# An antibody Fv against a DUF11 domain

The binder covers a surface made mostly of strands, where exposed leucines and valines lie among threonines and charged side chains, with loops at the margins. This surface belongs to a DUF11 domain-containing protein from a Deltaproteobacteria bacterium. All complexes described here are computer models, and every binding outcome is a prediction drawn from them.

Target: MDGWSAVGIGSVFESRTVTRLERPVVHVTETTTRQTLVAINATEASVKLELGTAGAATTVQEVKVPLQTEELAAHDGSTVTRSQEKCTVPAGTFDCTRTSKEVRQGDVTRSTVTWTAKRIPVPLKSVVTNENLTTTTELTRLVLAR

Starting Fv: VH: QVQLQESGPGLVKPSETLSLTCTVSGGSIRSYYYAWGWIRQPPGKGLEWIGSIFYNDVTLYNPSLKSRVTISVDTSKNQFSLKMNSMTAADTAVYYCAREARDSDDLLIILAGRFIDYWGQGTLVTVSS VL: QSALTQPPSVSGAPGQRVAISCTGSSASDGLAYDVHWYQQLPRTAPKLLIYGNNLRPSGVPDRFSGSQSGTSASLVITGLQPEDEADYFCQSSEILSFSIVFGTGTKVTVL

Modelled complex:
């Protein structure tokens, strides 16, 4: 994730994840995530990850993220397509690369769509669909430090 | 093909420390894409996750065991290890090492979406006086 | 409260369909994460059977299928064969602790 090099230490990215199961009965869960750049060197960014649910205690973890990564290989007969489009999330509207990954095994399909922008180290939006289950993550707030 | 092989003593006395090592072949223990875990199974019973270690030495532990468990990596030997203090008869189990995989780079999925795609053969550890 | 509940056993004749449920017993948000399934043949290590609720790794026959429905997940075996006699475990994660959580296990018997 080379985007961490594009922001200053202390930059904060907040996201909301909503998981929705449609059948047989609608269930909705929600989590919030805050990622803060706390340190960076030539090879890694140190990111503070804070995770919570509505009204629940926050879990805190520090994660080291490589600045140069390989893409995950397509292993399961997946197809990957990319396109450019504008993406609007609560944090704003961005020029994005939309990456779609789809895995098919007979009549079963799992789909992952991610919207990324240059200079932003986290996805603006991601949508994972697996039969009746949809998980959507959207960037809700960002604060760039200098 | 990735292979995992547990090694360590099969017998431990009560109150002593268990020390197990897992040797990984066919892949790097420092791969960003995987975490490395320990799981145990008492004879005739179910599976219990003990803890996991990530490529960057971040650890997660089962809260019920956290006070007496340490997982560590030896990069030069491509190995990871389990130490469990204060063993009792209730800790008698088959101990498995495991490779934990994921299908996304989202940090939440990295932590909470893990599944085990390779298991070691398991080693029986008996706690007996 | 950290184990997922499974029936202790199910049985079927060769060629039949069996289903194994996996139900969250604690934090209901635990089933907001993917459910995975493992097969454990007698006196062997577990083996990944289904990941991501319903995806099969290479080498797993398509008579094994998984699904998720509300607070419950299911593994279905169609065309039951004698070699399917094994213990089956579901697995997910707890939201706030990131703990890996296994189901209580189900013994499948082929009659």
């Amino acid at each position: 994730m080379d985007g961490w090099s594009a922001v200053g230490i202390g930059s904060v990215f907040e996201s909301r994840t909503v998981t929705r199961l449609e059948r047989p009965v609608v269930h909705v869960t929600e989590t919030t995530t805050r990622q803060t750049l706390v340190a960076i060197n030539a090879t890694e960014a140190s990111v503070k990850l804070e995770l919570g649910t509505a009204g629940a205690a926050t879990t805190v973890q520090e994660v080291k993220v490589p600045l140069q990564t390989e893409e995950l290989a397509a292993h399961d007969g997946s197809t990957v397509t990319r396109s450019q489009e504008k993406c609007t999330v609560p944090a704003g509207t961005f020029d994005c690369t939309r990456t779609s990954k789809e895995v098919r095994q007979g009549d079963v399909t799992r789909s992952t769509v991610t919207w990324t922008a240059k200079r932003i180290p986290v996805p603006l939006k991601s949508v994972v669909t697996n039969e009746n289950l949809t998980t959507t993550t959207e960037l809700t707030r960002l604060v760039l430090a200098r | 093909q990735v292979q995992l092989q547990e090694s360590g003593p099969g017998l431990v006395k009560p109150s002593e420390t268990l020390s197990l090592t897992c040797t990984v072949s066919g892949g790097s223990i420092r791969s960003y894409y995987y975490a490395w875990g320990w799981i145990r199974q008492p004879p005739g019973k179910g599976l219990e996750w003990i803890g996991s270690i990530f490529y960057n030495d971040v650890t997660l532990y089962n809260p019920s065991l956290k006070s007496r468990v340490t997982i560590s990596v030896d990069t030069s030997k491509n190995q990871f290890s389990l130490k469990m203090n204060s063993m009792t008869a209730a800790d008698t189990a088959v101990y498995y090492c495991a490779r934990e995989a994921r299908d996304s780079d989202d940090l939440l999925i990295i932590l909470a979406g893990r599944f085990i795609d390779y298991w070691g053969q398991g080693t029986l550890v008996t706690v007996s006086s | 409260q950290s184990a997922l509940t499974q029936p202790p056993s199910v049985s079927g004749a060769p060629g039949q369909r069996v289903a194994i449920s996996c139900t969250g017993s604690s934090a209901s948000d635990g089933l907001a994460y993917d459910v995975h399934w493992y097969q454990q043949l007698p006196r062997t290590a577990p083996k990944l059977l289904i990941y991501g609720n319903n995806l099969r790794p290479s080498g797993v026959p398509d008579r094994f299928s998984g699904s998720q429905s509300g607070t419950s997940a299911s593994l279905v075996i169609t065309g039951l064969q004698p070699e399917d006699e094994a213990d089956y475990f579901c697995q997910s994660s707890e939201i706030l602790s990131f703990s890996i959580v296994f189901g209580t296990g189900t013994k499948v018997t082929v009659l």

Numbering runs sequentially along each chain, without an antibody scheme. Binder residues are labelled heavy or light. Each design is built from, and compared with, the template: the best sequence so far.

## CDR-H3 and the light-chain loops

The first design combines heavy D105→G, heavy L111→Y and light Y33→L, and predicted affinity holds level. All three original residues only graze the target. The new tyrosine rests against the target's V63, but light L96 loses its backbone hydrogen bond to the target's T59, so gains and losses may cancel. The starting sequence remains the template.

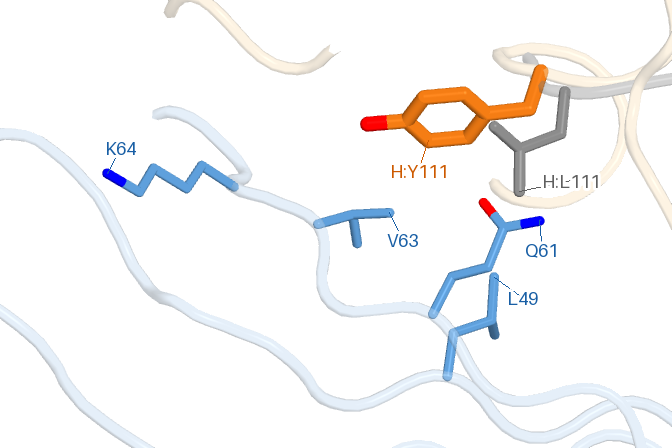
Heavy L111→Y near the target's L49, Q61 and V63, with the old side chain gray, the new one orange and target residues blue. Throughout, dashed lines are the polar contacts of just the one model drawn; some don't hold up in repeat predictions, and the text doesn't count them.

With heavy D103→Y, heavy S104→N and light F98→E, the modelled interface deteriorates. The design cannot be placed reliably, so its contacts are unknown. In the template, heavy D103 forms a salt bridge with the target's R110, and light F98 lies against the target's L51. Removing a charge pair and a hydrophobic contact together could explain the result.

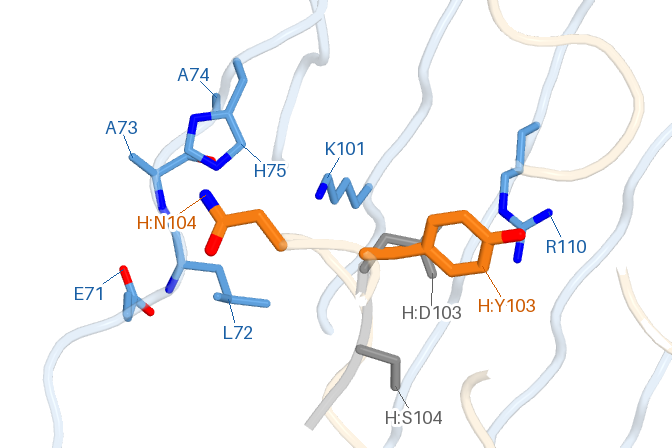
Heavy S104→N and D103→Y, laid onto the template's pose, near the target's L72, K101 and R110.

Heavy D105→S, light I95→L and light F98→E leave predicted affinity essentially unchanged. The Fv repositions: the target's L51 loses its contacts with light F98 and heavy L108, while heavy D103 gains a salt bridge to the target's K101. Glutamate at light 98 is tolerated here, which casts suspicion on the previous design's heavy mutations. The template stays.

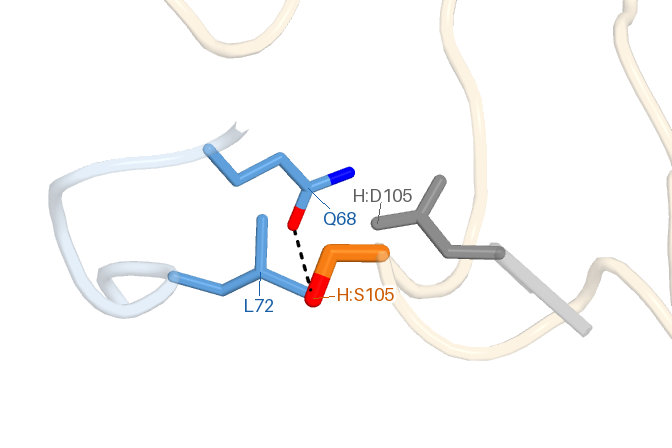
Heavy D105→S beside the target's Q68 and L72.

Predicted affinity falls with heavy L108→Y, light L96→V and light F98→D. Heavy L108 and light F98 both cover the target's L51 in the template, and light L96 hydrogen-bonds through its backbone to the target's T59. A bulkier ring and a carboxylate may suit this nonpolar patch poorly, but the model gives no trustworthy placement, and no single mutation can be blamed.

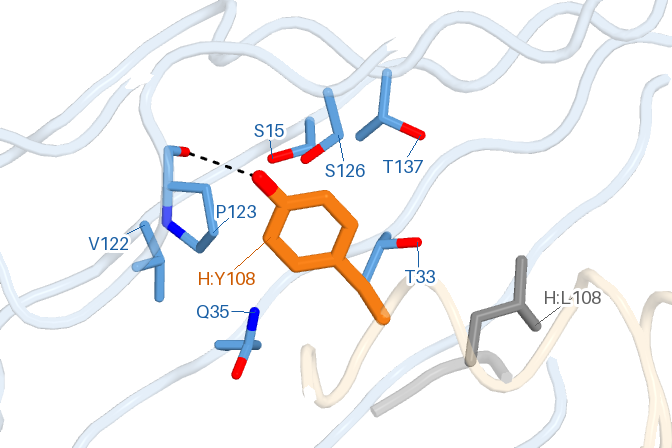
Heavy L108→Y among the target's T33, Q35, P123 and S126.

## CDR-H2 and the strand around the target's K64

Heavy Y55→D, made alone, lowers predicted affinity. The tyrosine lies against the target's P66 and hydrogen-bonds to the backbone of the target's K64. The short aspartate makes no lasting contact, and neighbouring heavy N56 loses its own bond to that backbone. The ring's reach and broad surface probably help seat the loop.

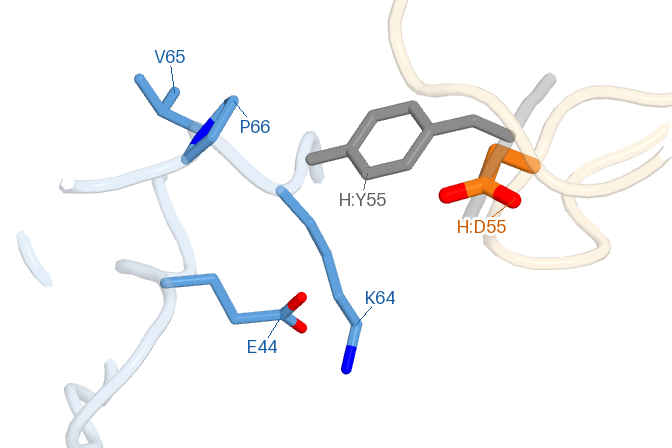
Heavy Y55→D near the target's E44, K64, V65 and P66.

Next comes heavy N56→R, and predicted affinity rises sharply. The asparagine's hydrogen bond to the target's K64 backbone gives way to a salt bridge with the target's E44, and the long arginine also lies along K64. Heavy Y55 and V58 gain contacts with the target's K64 and V63, respectively, although a few contacts elsewhere disappear. Reaching the previously unpaired E44 with a positive charge is the likely benefit. This design becomes the template.

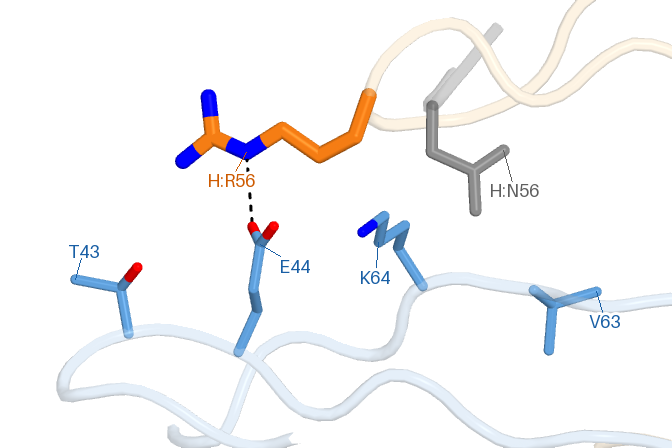
Heavy N56→R with the target's T43, E44, V63 and K64.

Adding heavy V58→N, heavy D105→M and light L96→F improves the modelled interface further. The asparagine keeps valine's contact with the target's V63, and its polar amide adds a hydrogen bond to the backbone of the target's K64. The phenylalanine spreads across the target's L51, G52, T53 and T59, where leucine covered only G52, and preserves the backbone bond to T59. The methionine merely brushes the target's L72.

The Fv also resettles, letting heavy Y55 hydrogen-bond to the target's E44. The asparagine and phenylalanine look like the main contributors, though neither is tested alone. All three mutations enter the template.

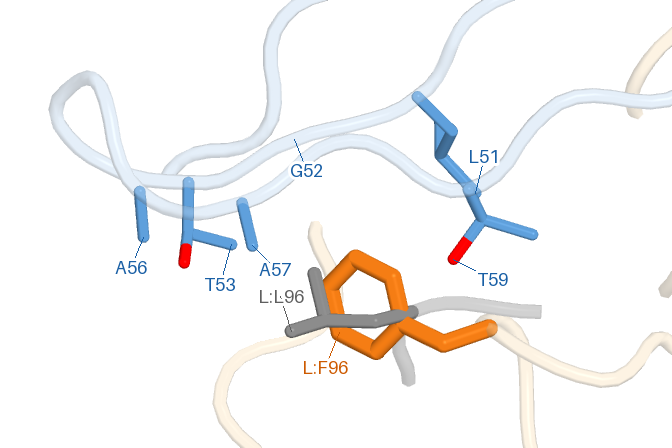
Light L96→F over the target's L51, G52, T53 and T59.

## Around the target's R110 and the hydrophobic patches

Heavy L60→F, light N54→I and light I95→L produce no appreciable change in predicted affinity. The phenylalanine meets the target's Q61 just as leucine does. The isoleucine at light 54 keeps the contact with the target's V108 and adds one with N130, but light 95 draws back from the target's L51. These modest exchanges seem to balance, and none is kept.

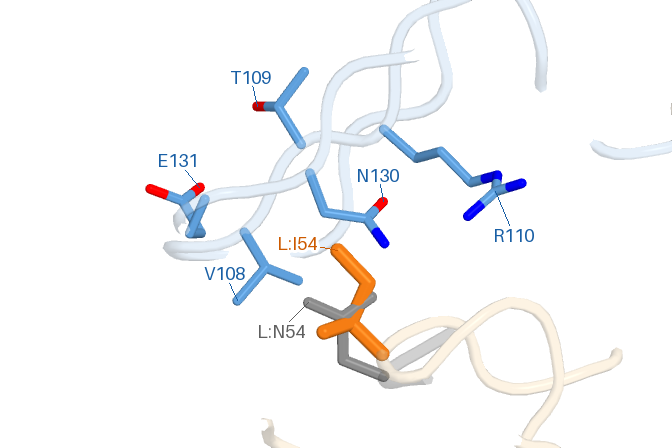
Light N54→I near the target's V108, R110 and N130.

The modelled interface deteriorates under heavy D103→A, heavy L107→Q and light D34→S. Both aspartates form salt bridges with the target's R110, which their small neutral replacements scarcely reach. Heavy L107 sits against the target's V47 and V63, whereas the polar glutamine finds no stable partner, and the Fv moves. Lost charge pairing, lost hydrophobic contact or both may be responsible.

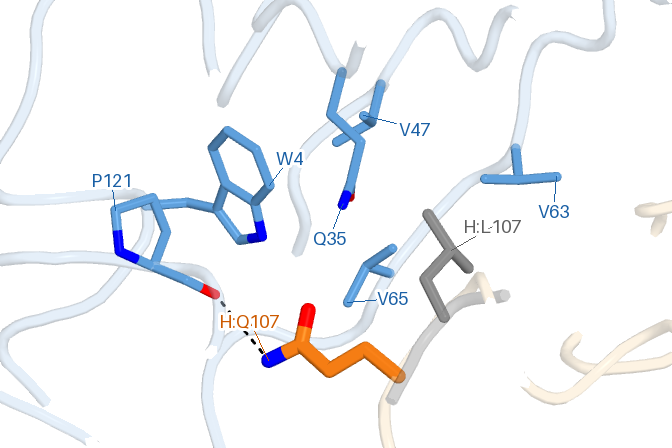
Heavy L107→Q near the target's Q35, V47, V63 and V65.

## The rim and its neighbouring loops

Light A32→G leaves predicted affinity where it is. The alanine skims the target's T19, L133 and T135, while glycine makes a backbone hydrogen bond to T19. An exposed hydrogen bond may gain little over bonding to water. The template keeps alanine.

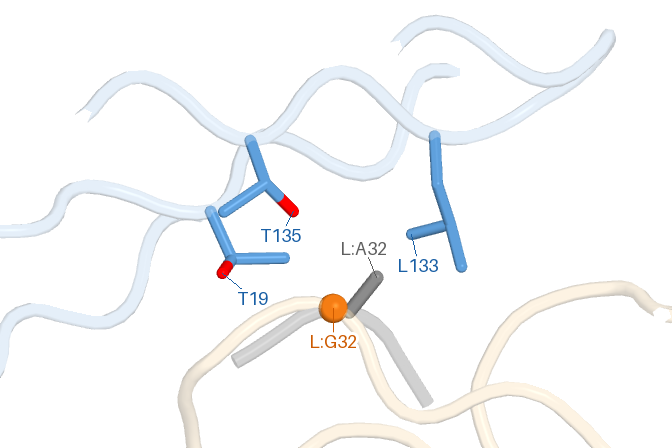
Light A32→G beside the target's T19, L133 and T135.

Together, heavy Y32→W, heavy R56→K and light G30→K neither raise nor lower predicted affinity noticeably. Tryptophan extends the tyrosine's contact with the target's P66 to M1, V65 and T69. Lysine at heavy 56 preserves the salt bridge to the target's E44, consistent with charge being what matters there. Light K30 does not engage, and heavy D103 loses its bridge to the target's R110, perhaps offsetting the larger ring. The template is unchanged.

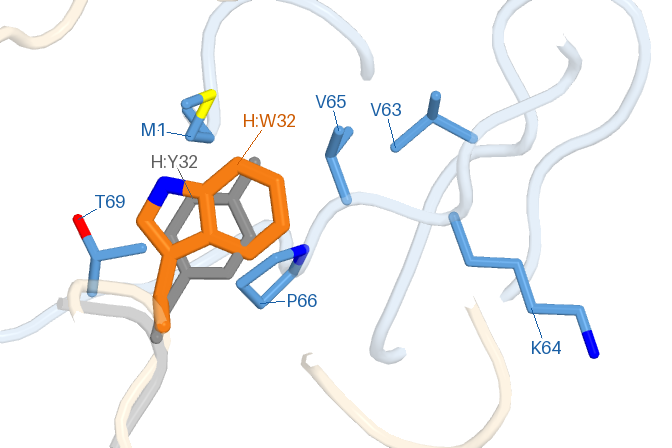
Heavy Y32→W near the target's M1, V65, P66 and T69.

For light P57→A, the modelled interface is comparable to the template's. Neither residue holds on to the target. A backbone hydrogen bond appears between light Q68 and the target's N132 without evident benefit, and the mutation is set aside.

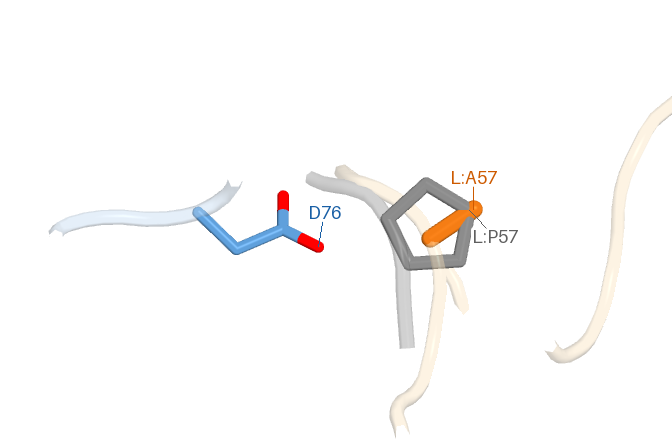
Light P57→A with the target's D76.

Heavy Y55→A makes predicted affinity fall. In this template the tyrosine hydrogen-bonds to the target's E44 and lies across K64, V65 and P66. Alanine retains only P66. Heavy D57 also loses contact with the target's K64 and sits near the similarly charged E44. Since an acidic and a small neutral replacement both do worse, the missing tyrosine side chain is the simplest explanation.

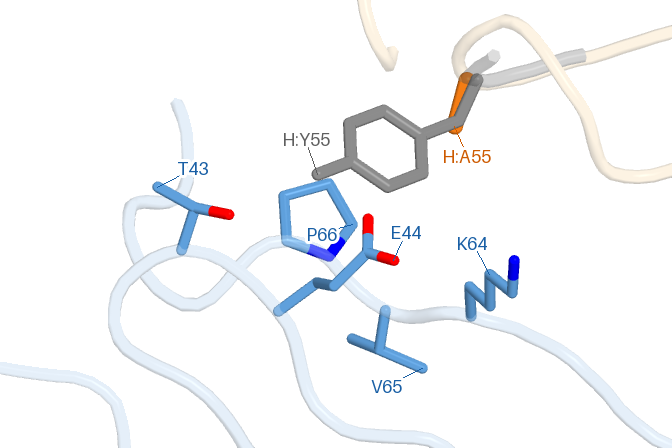
Heavy Y55→A near the target's E44, K64, V65 and P66.

With heavy R30→S, predicted affinity is steady. Neither side chain has a persistent partner on the target, so there is apparently little to gain or lose. The template retains arginine.

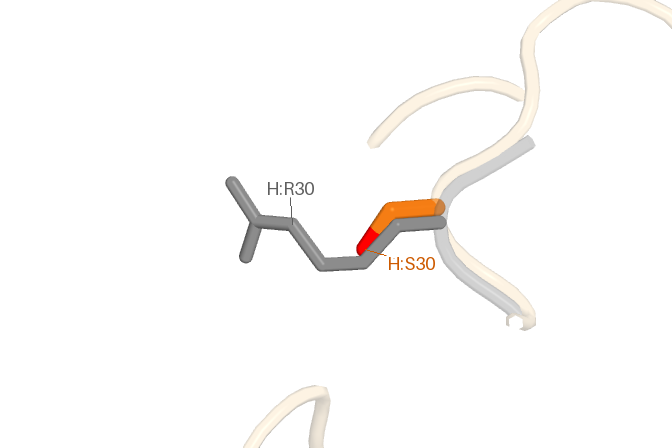
Heavy R30→S, with no target residue near enough to draw.

## What the target asks of a binder

The best design carries heavy N56→R, heavy V58→N, heavy D105→M and light L96→F. Its predicted affinity is far above that of the starting Fv, and its interface is modelled with confidence.

Final Fv: VH: QVQLQESGPGLVKPSETLSLTCTVSGGSIRSYYYAWGWIRQPPGKGLEWIGSIFYRDNTLYNPSLKSRVTISVDTSKNQFSLKMNSMTAADTAVYYCAREARDSMDLLIILAGRFIDYWGQGTLVTVSS VL: QSALTQPPSVSGAPGQRVAISCTGSSASDGLAYDVHWYQQLPRTAPKLLIYGNNLRPSGVPDRFSGSQSGTSASLVITGLQPEDEADYFCQSSEIFSFSIVFGTGTKVTVL

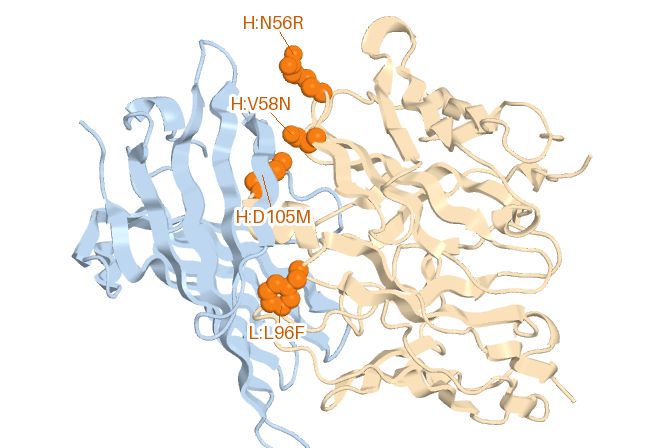
The final complex, with the target pale blue, the binder pale orange and side chains that differ from the start as orange spheres.

The predictions most clearly favor two features of CDR-H2: tyrosine at heavy 55, spanning the target's E44 and K64 to P66, and a long positive side chain at heavy 56, paired with E44. Beside them, heavy D57 pairs with the target's K64, and heavy N58 bonds to its backbone.

With less certainty, because the mutations come in groups, they favor an aromatic ring at light 96 over the target's L51 to T53 and T59, a hydrophobic side chain at heavy 107 against the target's V47 and V63, and acidic residues at heavy 103 and light 34 facing the target's R110.

They argue against shortening heavy 55, removing both acids together with heavy L107, or changing heavy L108, light 96 and light F98 at once to tyrosine, valine and aspartate. The substitutions tried at heavy 30, light 32 and light 57 offer little, and an extra contact at the rim need not raise predicted affinity.